# Mutating an antibody Fv against a HicB-like antitoxin

The target is a bacterial HicB-like antitoxin domain-containing protein.

Target sequence: MKKDLTYFESLPWRVIIDPERQDDGSVIFVASHPDFDGVLGTGETPEEALTDLYAARRSMIEALLAEGYPVPEPTVTPFAVE

Starting binder, with VH and VL each numbered sequentially: VH: QVQLQESGPGLVKPSETLSLTCTVSGGSIKGNYNQWGWIRQPPGKGLEWIGSINYEGSPKYNPSLKSRVTISVDTSKNQFSLKMNSMTAADTAVYYCARLKLTLLDLRRRIYVTYIDYWGQGTLVTVSS VL: QSALTQPPSVSGAPGQRVAISCTGSSASIGEDTPVHWYQQLPRTAPKLLIYGSSKRASGVPDRFSGSQSGTSASLVITGLQPEDEADYFCQSRDKSLKAHVFGTGTKVTVL

Co-folded model of the target and the binder:
């Protein structure tokens, strides 16, 4: 098996971090990968949300590999601006 | 809705090879978070997982059967197949193809589970002695 | 070996409660290896009933419920109906075998 956890974690995953207002007026951050359905991170700061997203991604990749499922790979757009 | 249909001979002579094909309709075999599996059930008895394969061609086998089982996939035909060598009377069973699905059970604990969400209707294979 | 153990049969009158046990080991039933349940009506393919020990599949009546404690799981049918007469199988993933394993099966008879 030539694609392992290190391989998938090194891919150029895009990240979206959205602020969400809670009922009590506070804001949390939700991080996601557009190309990786089913992984999500949250936190009180964008940095916490991103760290949580990476932990969720690792867990999902480990589960997919251990159970024999294909792991998604991101699509890279040439000359991306954003 | 995904549907699965087994096809192949219903009679196999002892020592010969069983060959079955499962055709997937109502969805693509290339779906994420799916595996495609074979399960068998001797008449009046319980269920045994034989093995499964993902659409990239990576199989998992029941260790008790691994030495004589090969599972393959043909994505261009939306099909996957079972070959089982050295058949004996003990291998007489209904053979089911199935879709195994990965689902997130608990986000906080990050528990992922695999269960069978679709079964074929089954095909009886008799090994005549 | 590593088959999950179920009673061979249970019975109840219409409207009664029946329970089916599924017993495994620390390798086959645990927090990260929950139990799934399948119903097999006579001469038909099995169908998913419960997954993740307690979650009902789509279209399954709420009189079917599941639970897990330690290395055992239970399927409970309340308000037993004649159409519930079937074979029931539990299933989990055995971490030691790296294989999916099924229970020995339980025939439910409606009296």

Nothing here is measured: every structure and every effect on binding is a model's prediction.

1. VH Leu102 lies against target Met60, Leu64 and Tyr69, and its backbone hydrogen-bonds to that tyrosine. If you tried L102P, what outcome would you anticipate? Result: a large predicted decline. The candidate cannot be placed reliably on the target. Proline probably sacrifices leucine's hydrophobic fit and distorts the CDR-H3 loop.

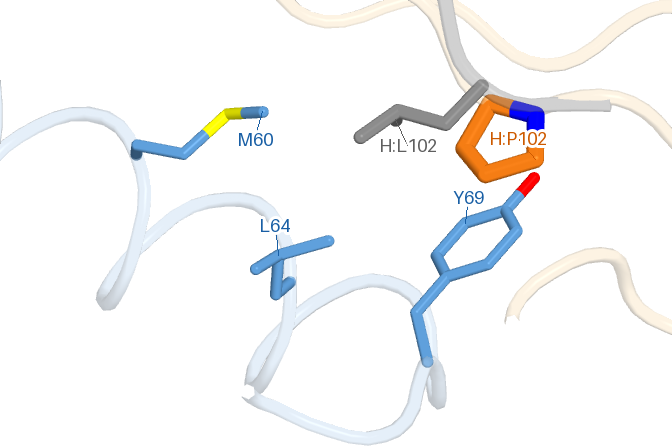
VH L102P laid onto the baseline pose, with the old side chain gray, the new one orange, and target Met60, Leu64 and Tyr69 blue. Throughout, dashed lines are the polar contacts of just the one model drawn; a bond that most other predictions lack is treated as absent in the text.

2. VH Ile111, in CDR-H3, makes no lasting contact with the target. How would I111T change engagement? Result: predicted engagement is essentially unchanged, and the baseline stays. Threonine also remains clear of the target, which may explain why a smaller, more polar residue is tolerated.

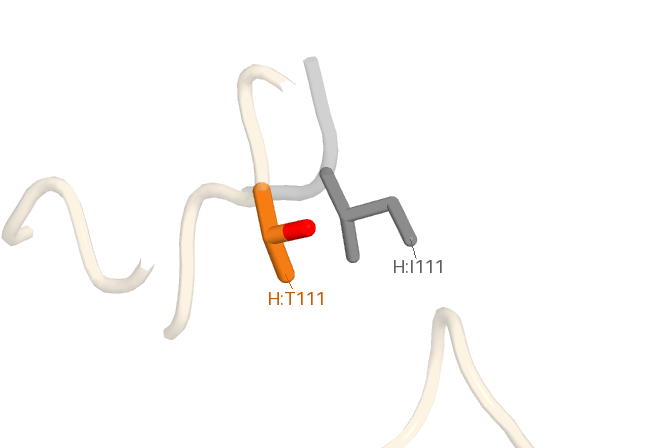
VH I111T, with no target residue near enough to draw.

3. VH Tyr112 rests against target Ser59, Met60 and Ala63. Does Y112F damage the interface? Result: yes, binding is predicted to suffer, and no dependable binding mode emerges. Only the hydroxyl is removed, so it appears to matter, although the baseline contacts do not show why.

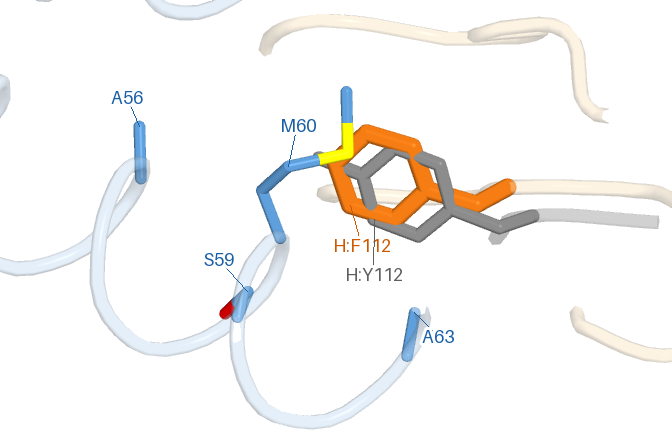
VH Y112F beside target Ala56, Ser59, Met60 and Ala63.

4. VH Tyr33, in CDR-H1, hydrogen-bonds to the backbone of target Asp37 and touches Met60, Leu64 and Pro72. VH Arg110 forms a salt bridge with target Asp52. Is Y33L with R110G beneficial, detrimental or neutral? Result: detrimental, the model predicts. The binder's placement becomes uncertain. Losing the hydrogen bond, the charge pair or both could be responsible.

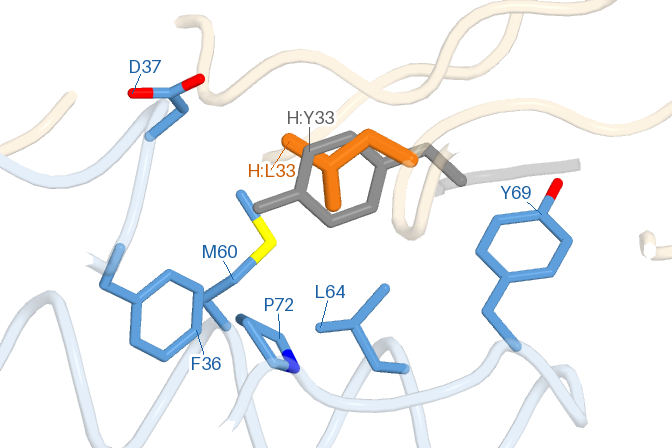
VH Y33L near target Asp37, Met60, Leu64 and Pro72.

5. In CDR-H2, VH Asn54 hydrogen-bonds to the backbone of target Gly68, and both it and VH Tyr55 touch target Pro70. What would you anticipate from N54D with Y55W? Result: a predicted decline, without a trustworthy pose. Aspartate lacks asparagine's hydrogen-bond donor and tryptophan is bulkier than tyrosine, so either might be at fault.

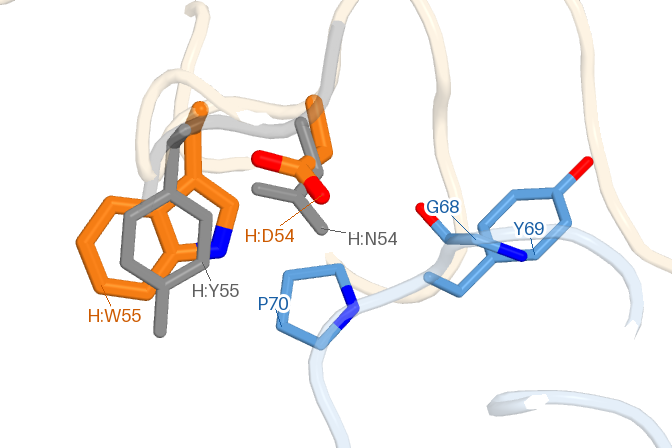
VH N54D and Y55W with target Gly68, Tyr69 and Pro70.

6. VH Asn32 grazes target Pro72, while VH Lys60 contacts target Gly68. How would N32Q with K60R change engagement? Result: predicted engagement strengthens, and this candidate becomes the baseline. VH Gln32 takes over from VH Tyr33 against target Pro72. VH Arg60 hydrogen-bonds to the backbone of target Leu65 and lies along Glu67 and Gly68, while VH Thr114 gains a hydrogen bond to target Glu67. Longer reach may help at either mutated position.

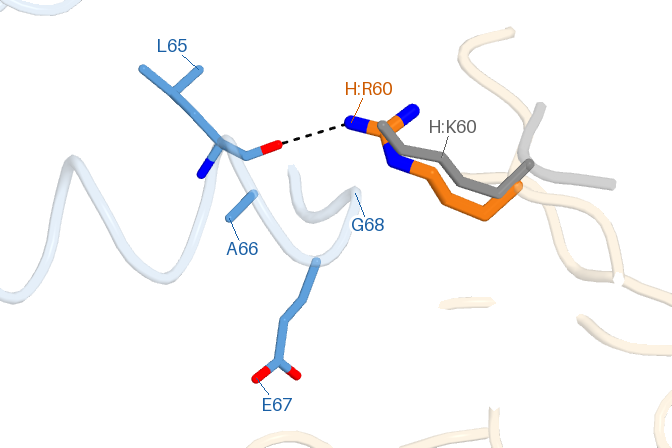
VH K60R with target Leu65, Ala66, Glu67 and Gly68.

7. VH Tyr33 and VH Arg60 hydrogen-bond to the target backbone at Asp37 and Leu65 respectively, and the tyrosine also covers target Met60 and Leu64. Does Y33R with R60L damage the interface? Result: yes, predicted binding suffers. VH Arg33 keeps its backbone bond but loses the hydrophobic contacts, while VH Leu60 still touches target Glu67 and Gly68 but loses its bond. Either loss could matter, as could others nearby, including the bond from VH Thr114 to target Glu67.

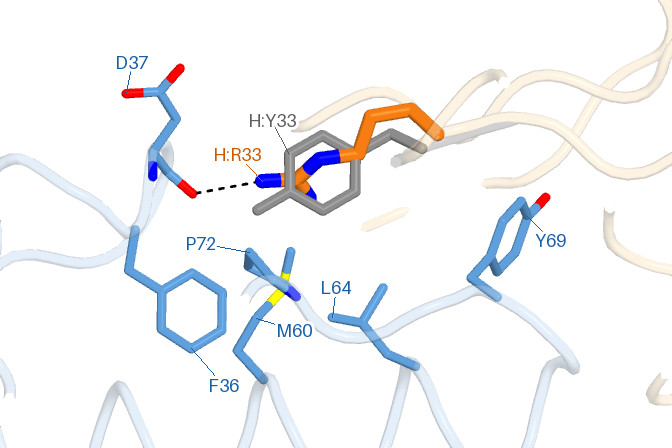
VH Y33R near target Asp37, Met60, Leu64 and Pro72.

8. VH Leu102 now touches target Met60 and Tyr69. Which label fits L102R: beneficial, detrimental or neutral? Result: strongly detrimental in the prediction. The model finds no convincing arrangement, probably because a long, charged side chain fits this hydrophobic patch poorly.

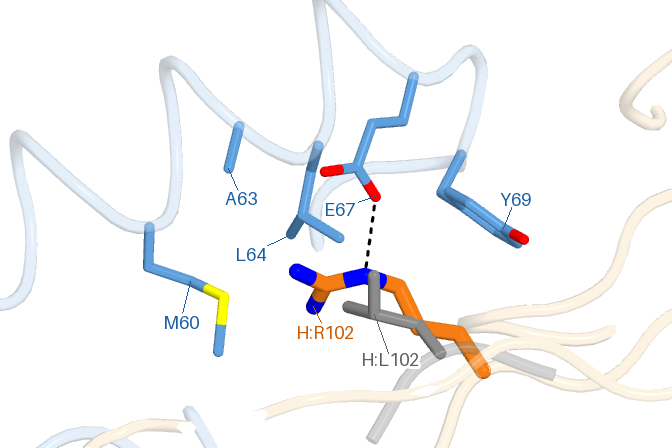
VH L102R among target Met60, Leu64, Glu67 and Tyr69.

9. In CDR-H3, VH Thr103 has no persistent target contact and VH Leu104 only brushes target Gly38. What would you expect from T103V with L104I? Result: a predicted improvement, and both mutations join the baseline. VH Val103 stays off the target, but VH Ile104 settles against target Gly38 and Met60. VH Leu107 gains contact with target Gly38 and Val39, and the VH Leu102 backbone again bonds to target Tyr69. The two beta-branched residues may favor a better-fitting loop shape, though their effects cannot be separated.

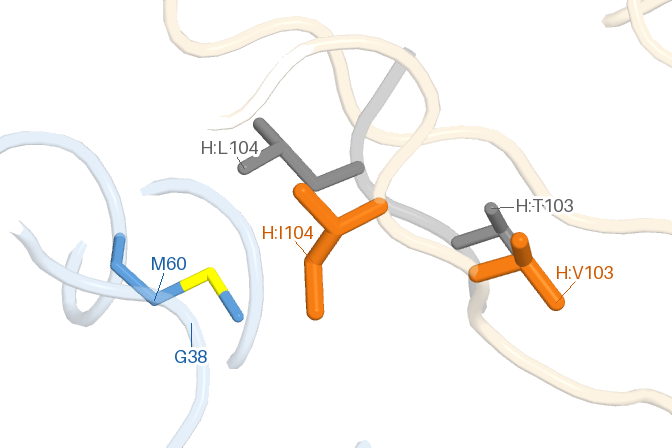
VH T103V and L104I with target Gly38 and Met60.

10. VL Ser96, in CDR-L3, has no regular partner on the target. How would S96K change engagement? Result: modelled engagement stays about the same, and the mutation is not kept. Lysine finds no partner either, so its charge probably counts for little.

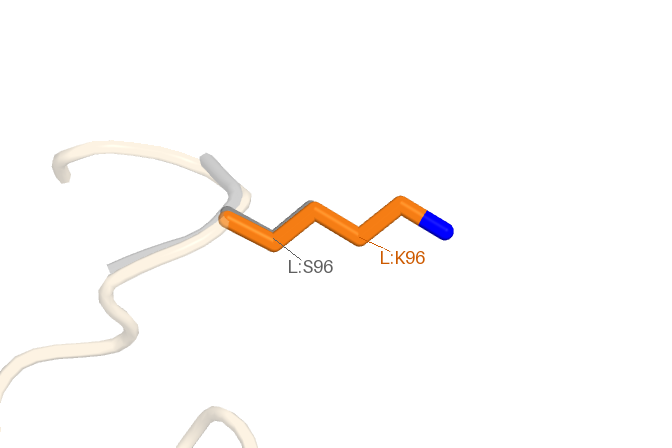
VL S96K, with no target residue within drawing range.

11. VH Asn34 lightly touches target Tyr69 and Pro70. Does N34H damage the interface? Result: no, binding is predicted to hold, and the baseline stays. Histidine makes the same glancing contacts, suggesting that a ring fits here but adds little.

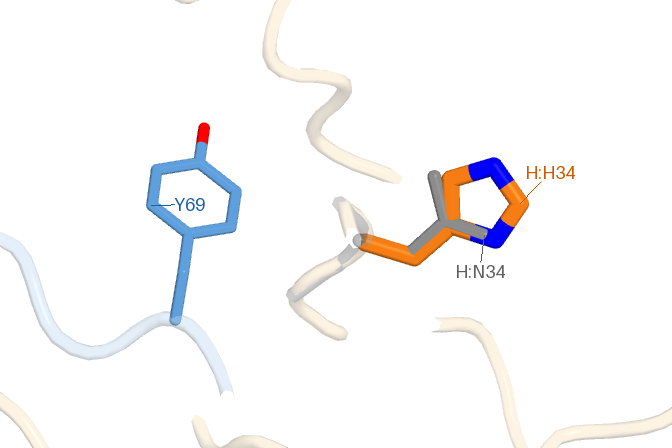
VH N34H beside target Tyr69.

12. VH Asn54 bonds to the backbone of target Gly68, and VH Tyr112 leans on target Met60. Is N54H with Y112F beneficial, detrimental or neutral? Result: predicted to be strongly detrimental. VH His54 still touches target Pro70 but loses the backbone bond, and VH Gln32 lets go of target Pro70 and Pro72. VH Phe112 contacts target Ser59, Met60 and Ala63, and VL Arg93 gains a bond to the backbone of target Ala66. Y112F alone is unfavorable in candidate 3, and the lost bond at VH 54 plausibly adds to the cost.

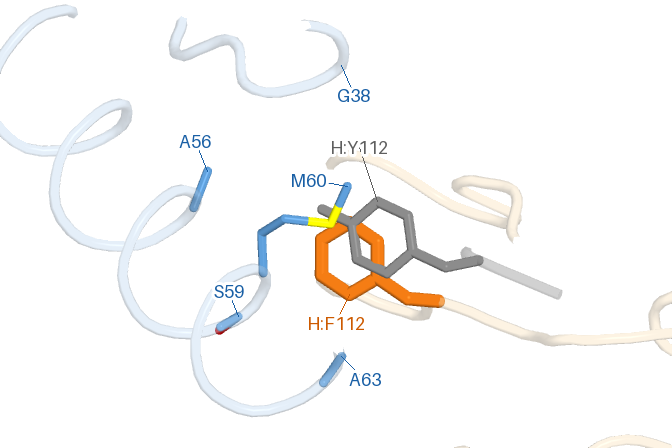
VH Y112F near target Gly38, Ser59, Met60 and Ala63.

13. VH Arg60 hydrogen-bonds to the backbone of target Leu65 and Ala66, while VH Leu102 meets target Tyr69 through packing and a backbone bond. What would you anticipate from R60N with L102Y? Result: a large predicted decline. VH Asn60 bonds to the backbone of target Glu67 instead. VH Tyr102 touches target Met60, Leu64 and Tyr69 but loses its backbone bond. Asparagine may be too short, or tyrosine too bulky despite its wider contact.

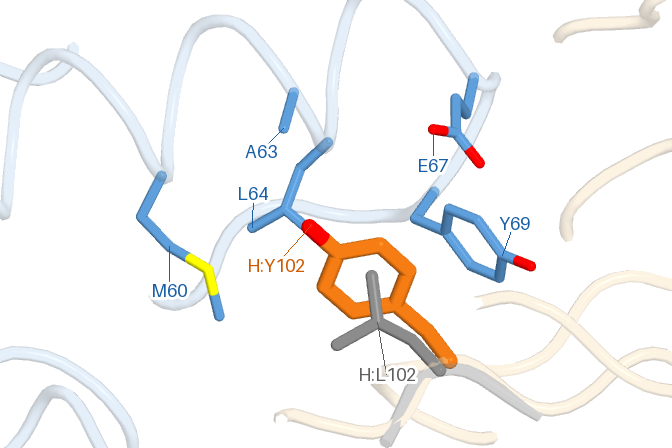
VH L102Y among target Met60, Ala63, Leu64 and Tyr69.

14. VH Ile116, in CDR-H3, makes no sustained target contact. How would I116F change engagement? Result: predicted engagement strengthens, giving a new baseline. Phenylalanine also stays off the target. VH Tyr33 shifts its hydrogen bond from the backbone of target Asp37 to the side chain, and VH Gln32 loses its contacts with target Pro70 and Pro72. The contacts do not clearly explain the gain, which may arise from packing within the antibody.

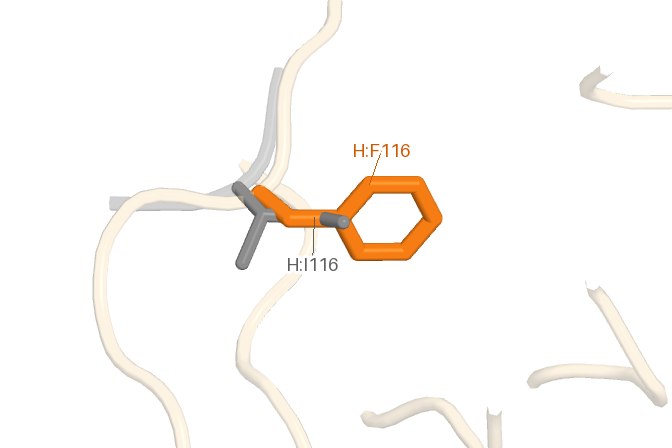
VH I116F, with no target residue close enough to show.

15. VH Asn34 still skims target Tyr69 and Pro70. Does N34S damage the interface? Result: no, predicted binding holds, though the mutation is not carried forward. Serine touches them just as lightly, and VH Tyr33 regains contact with target Pro72. Together with N34H, this suggests a tolerant position.

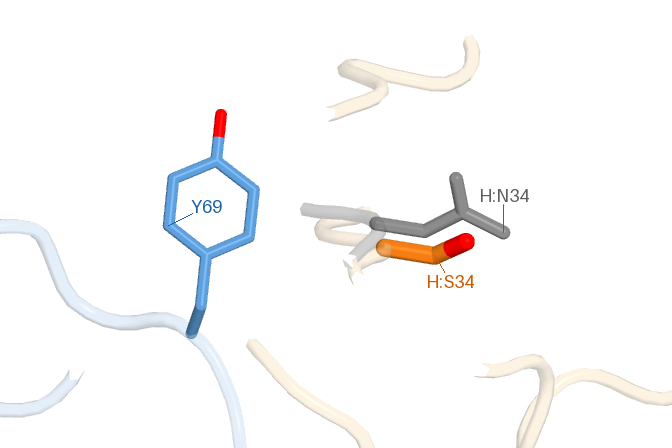
VH N34S beside target Tyr69.

16. VH Ile104 sits against target Gly38. Is I104V beneficial, detrimental or neutral? Result: detrimental in the model. Valine scarcely reaches target Gly38 and Met60, and the bond from VH Tyr33 returns to the backbone of target Asp37. Both leucine and valine make only faint contact here, so isoleucine's length and branching probably matter together.

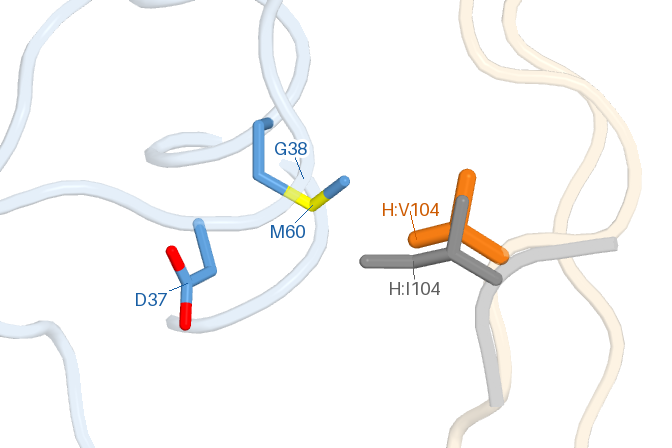
VH I104V with target Asp37, Gly38 and Met60.

17. VH Asn54 bonds to the backbone of target Gly68 and touches Pro70. If you tried N54K, what would you expect? Result: a large predicted decline, with no reliable placement on the target. Considered with the aspartate and histidine candidates, this suggests that the site needs a short, neutral hydrogen-bond donor.

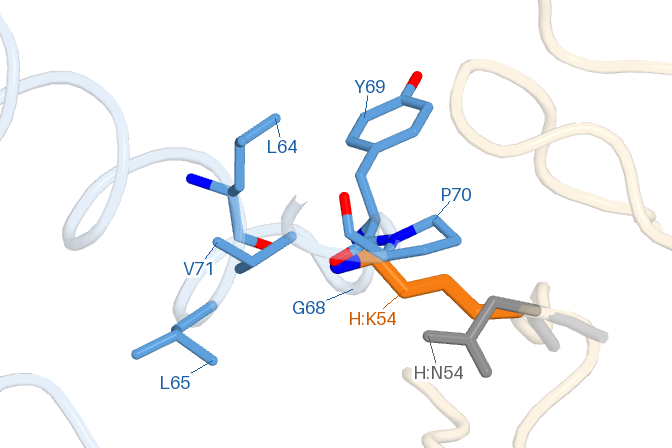
VH N54K laid onto the baseline pose, near target Leu65, Gly68, Tyr69 and Pro70.

18. VH Tyr55 rests on target Pro70, and VH Leu100 on target Tyr69. How would Y55F with L100F change engagement? Result: predicted engagement weakens greatly. VH Phe55 keeps its contact, but VH Phe100 only grazes target Tyr69, and VH Tyr33 reverts to bonding the backbone of target Asp37. A poorly fitting ring at VH 100 is plausible, but the missing hydroxyl at VH 55 cannot be excluded.

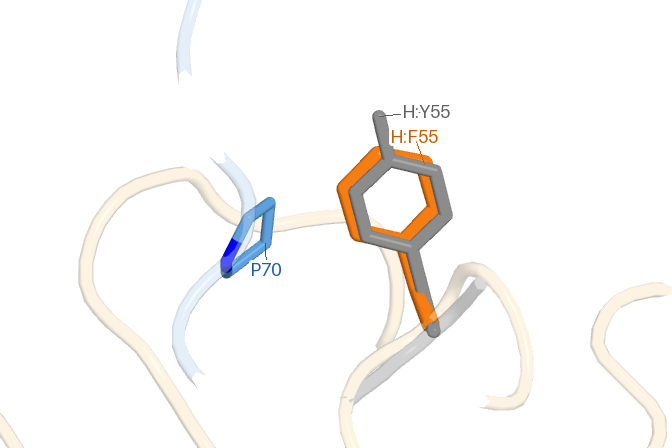
VH Y55F beside target Pro70.

The best design overall is candidate 14, which carries VH N32Q, K60R, T103V, L104I and I116F. It is predicted to be far better than the starting binder, with moderate confidence in its modelled interface.

Final sequence: VH: QVQLQESGPGLVKPSETLSLTCTVSGGSIKGQYNQWGWIRQPPGKGLEWIGSINYEGSPRYNPSLKSRVTISVDTSKNQFSLKMNSMTAADTAVYYCARLKLVILDLRRRIYVTYFDYWGQGTLVTVSS VL: QSALTQPPSVSGAPGQRVAISCTGSSASIGEDTPVHWYQQLPRTAPKLLIYGSSKRASGVPDRFSGSQSGTSASLVITGLQPEDEADYFCQSRDKSLKAHVFGTGTKVTVL

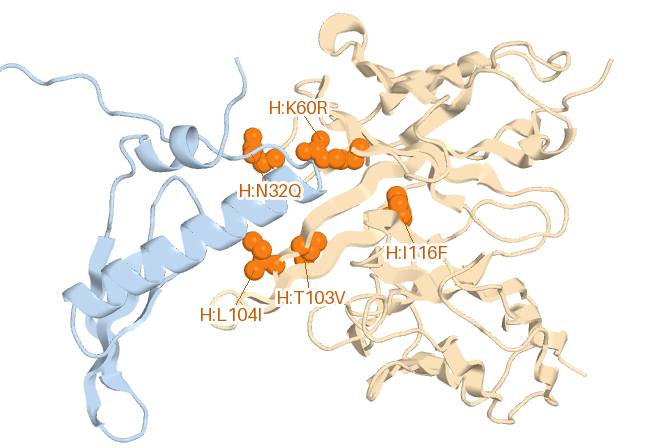
The whole final complex, with the target pale blue, the binder pale orange and the side chains that differ from the start as orange spheres.

The predictions favor a binder that surrounds target Tyr69 with closely fitting side chains and hydrogen-bonds to the nearby backbone. VH Leu100, Leu102 and Thr114 meet that tyrosine, and VH Tyr55 covers target Pro70. The backbone bonds come from a short amide at VH 54, glutamine at VH 35 and a long arginine at VH 60.

Elsewhere, the predictions favor isoleucine at VH 104 against target Gly38, and tyrosines at VH 33 and 112, which in the final model combine hydrophobic contact with hydrogen bonds to target Asp37 and Glu67 respectively. VH Leu107 lies along target Gly38 to Leu40, and VH Arg108 and Arg110 pair with target Glu20 and Asp52, though no candidate isolates these roles. Phenylalanine is preferred at VH 116 despite making no steady contact.

The mutations tried at VH 34, VH 111 and VL 96 make little predicted difference. The predictions argue against proline, charge or probably extra bulk at VH 102, and against replacing VH Asn54, shortening VH Ile104 or removing the hydroxyl of VH Tyr112.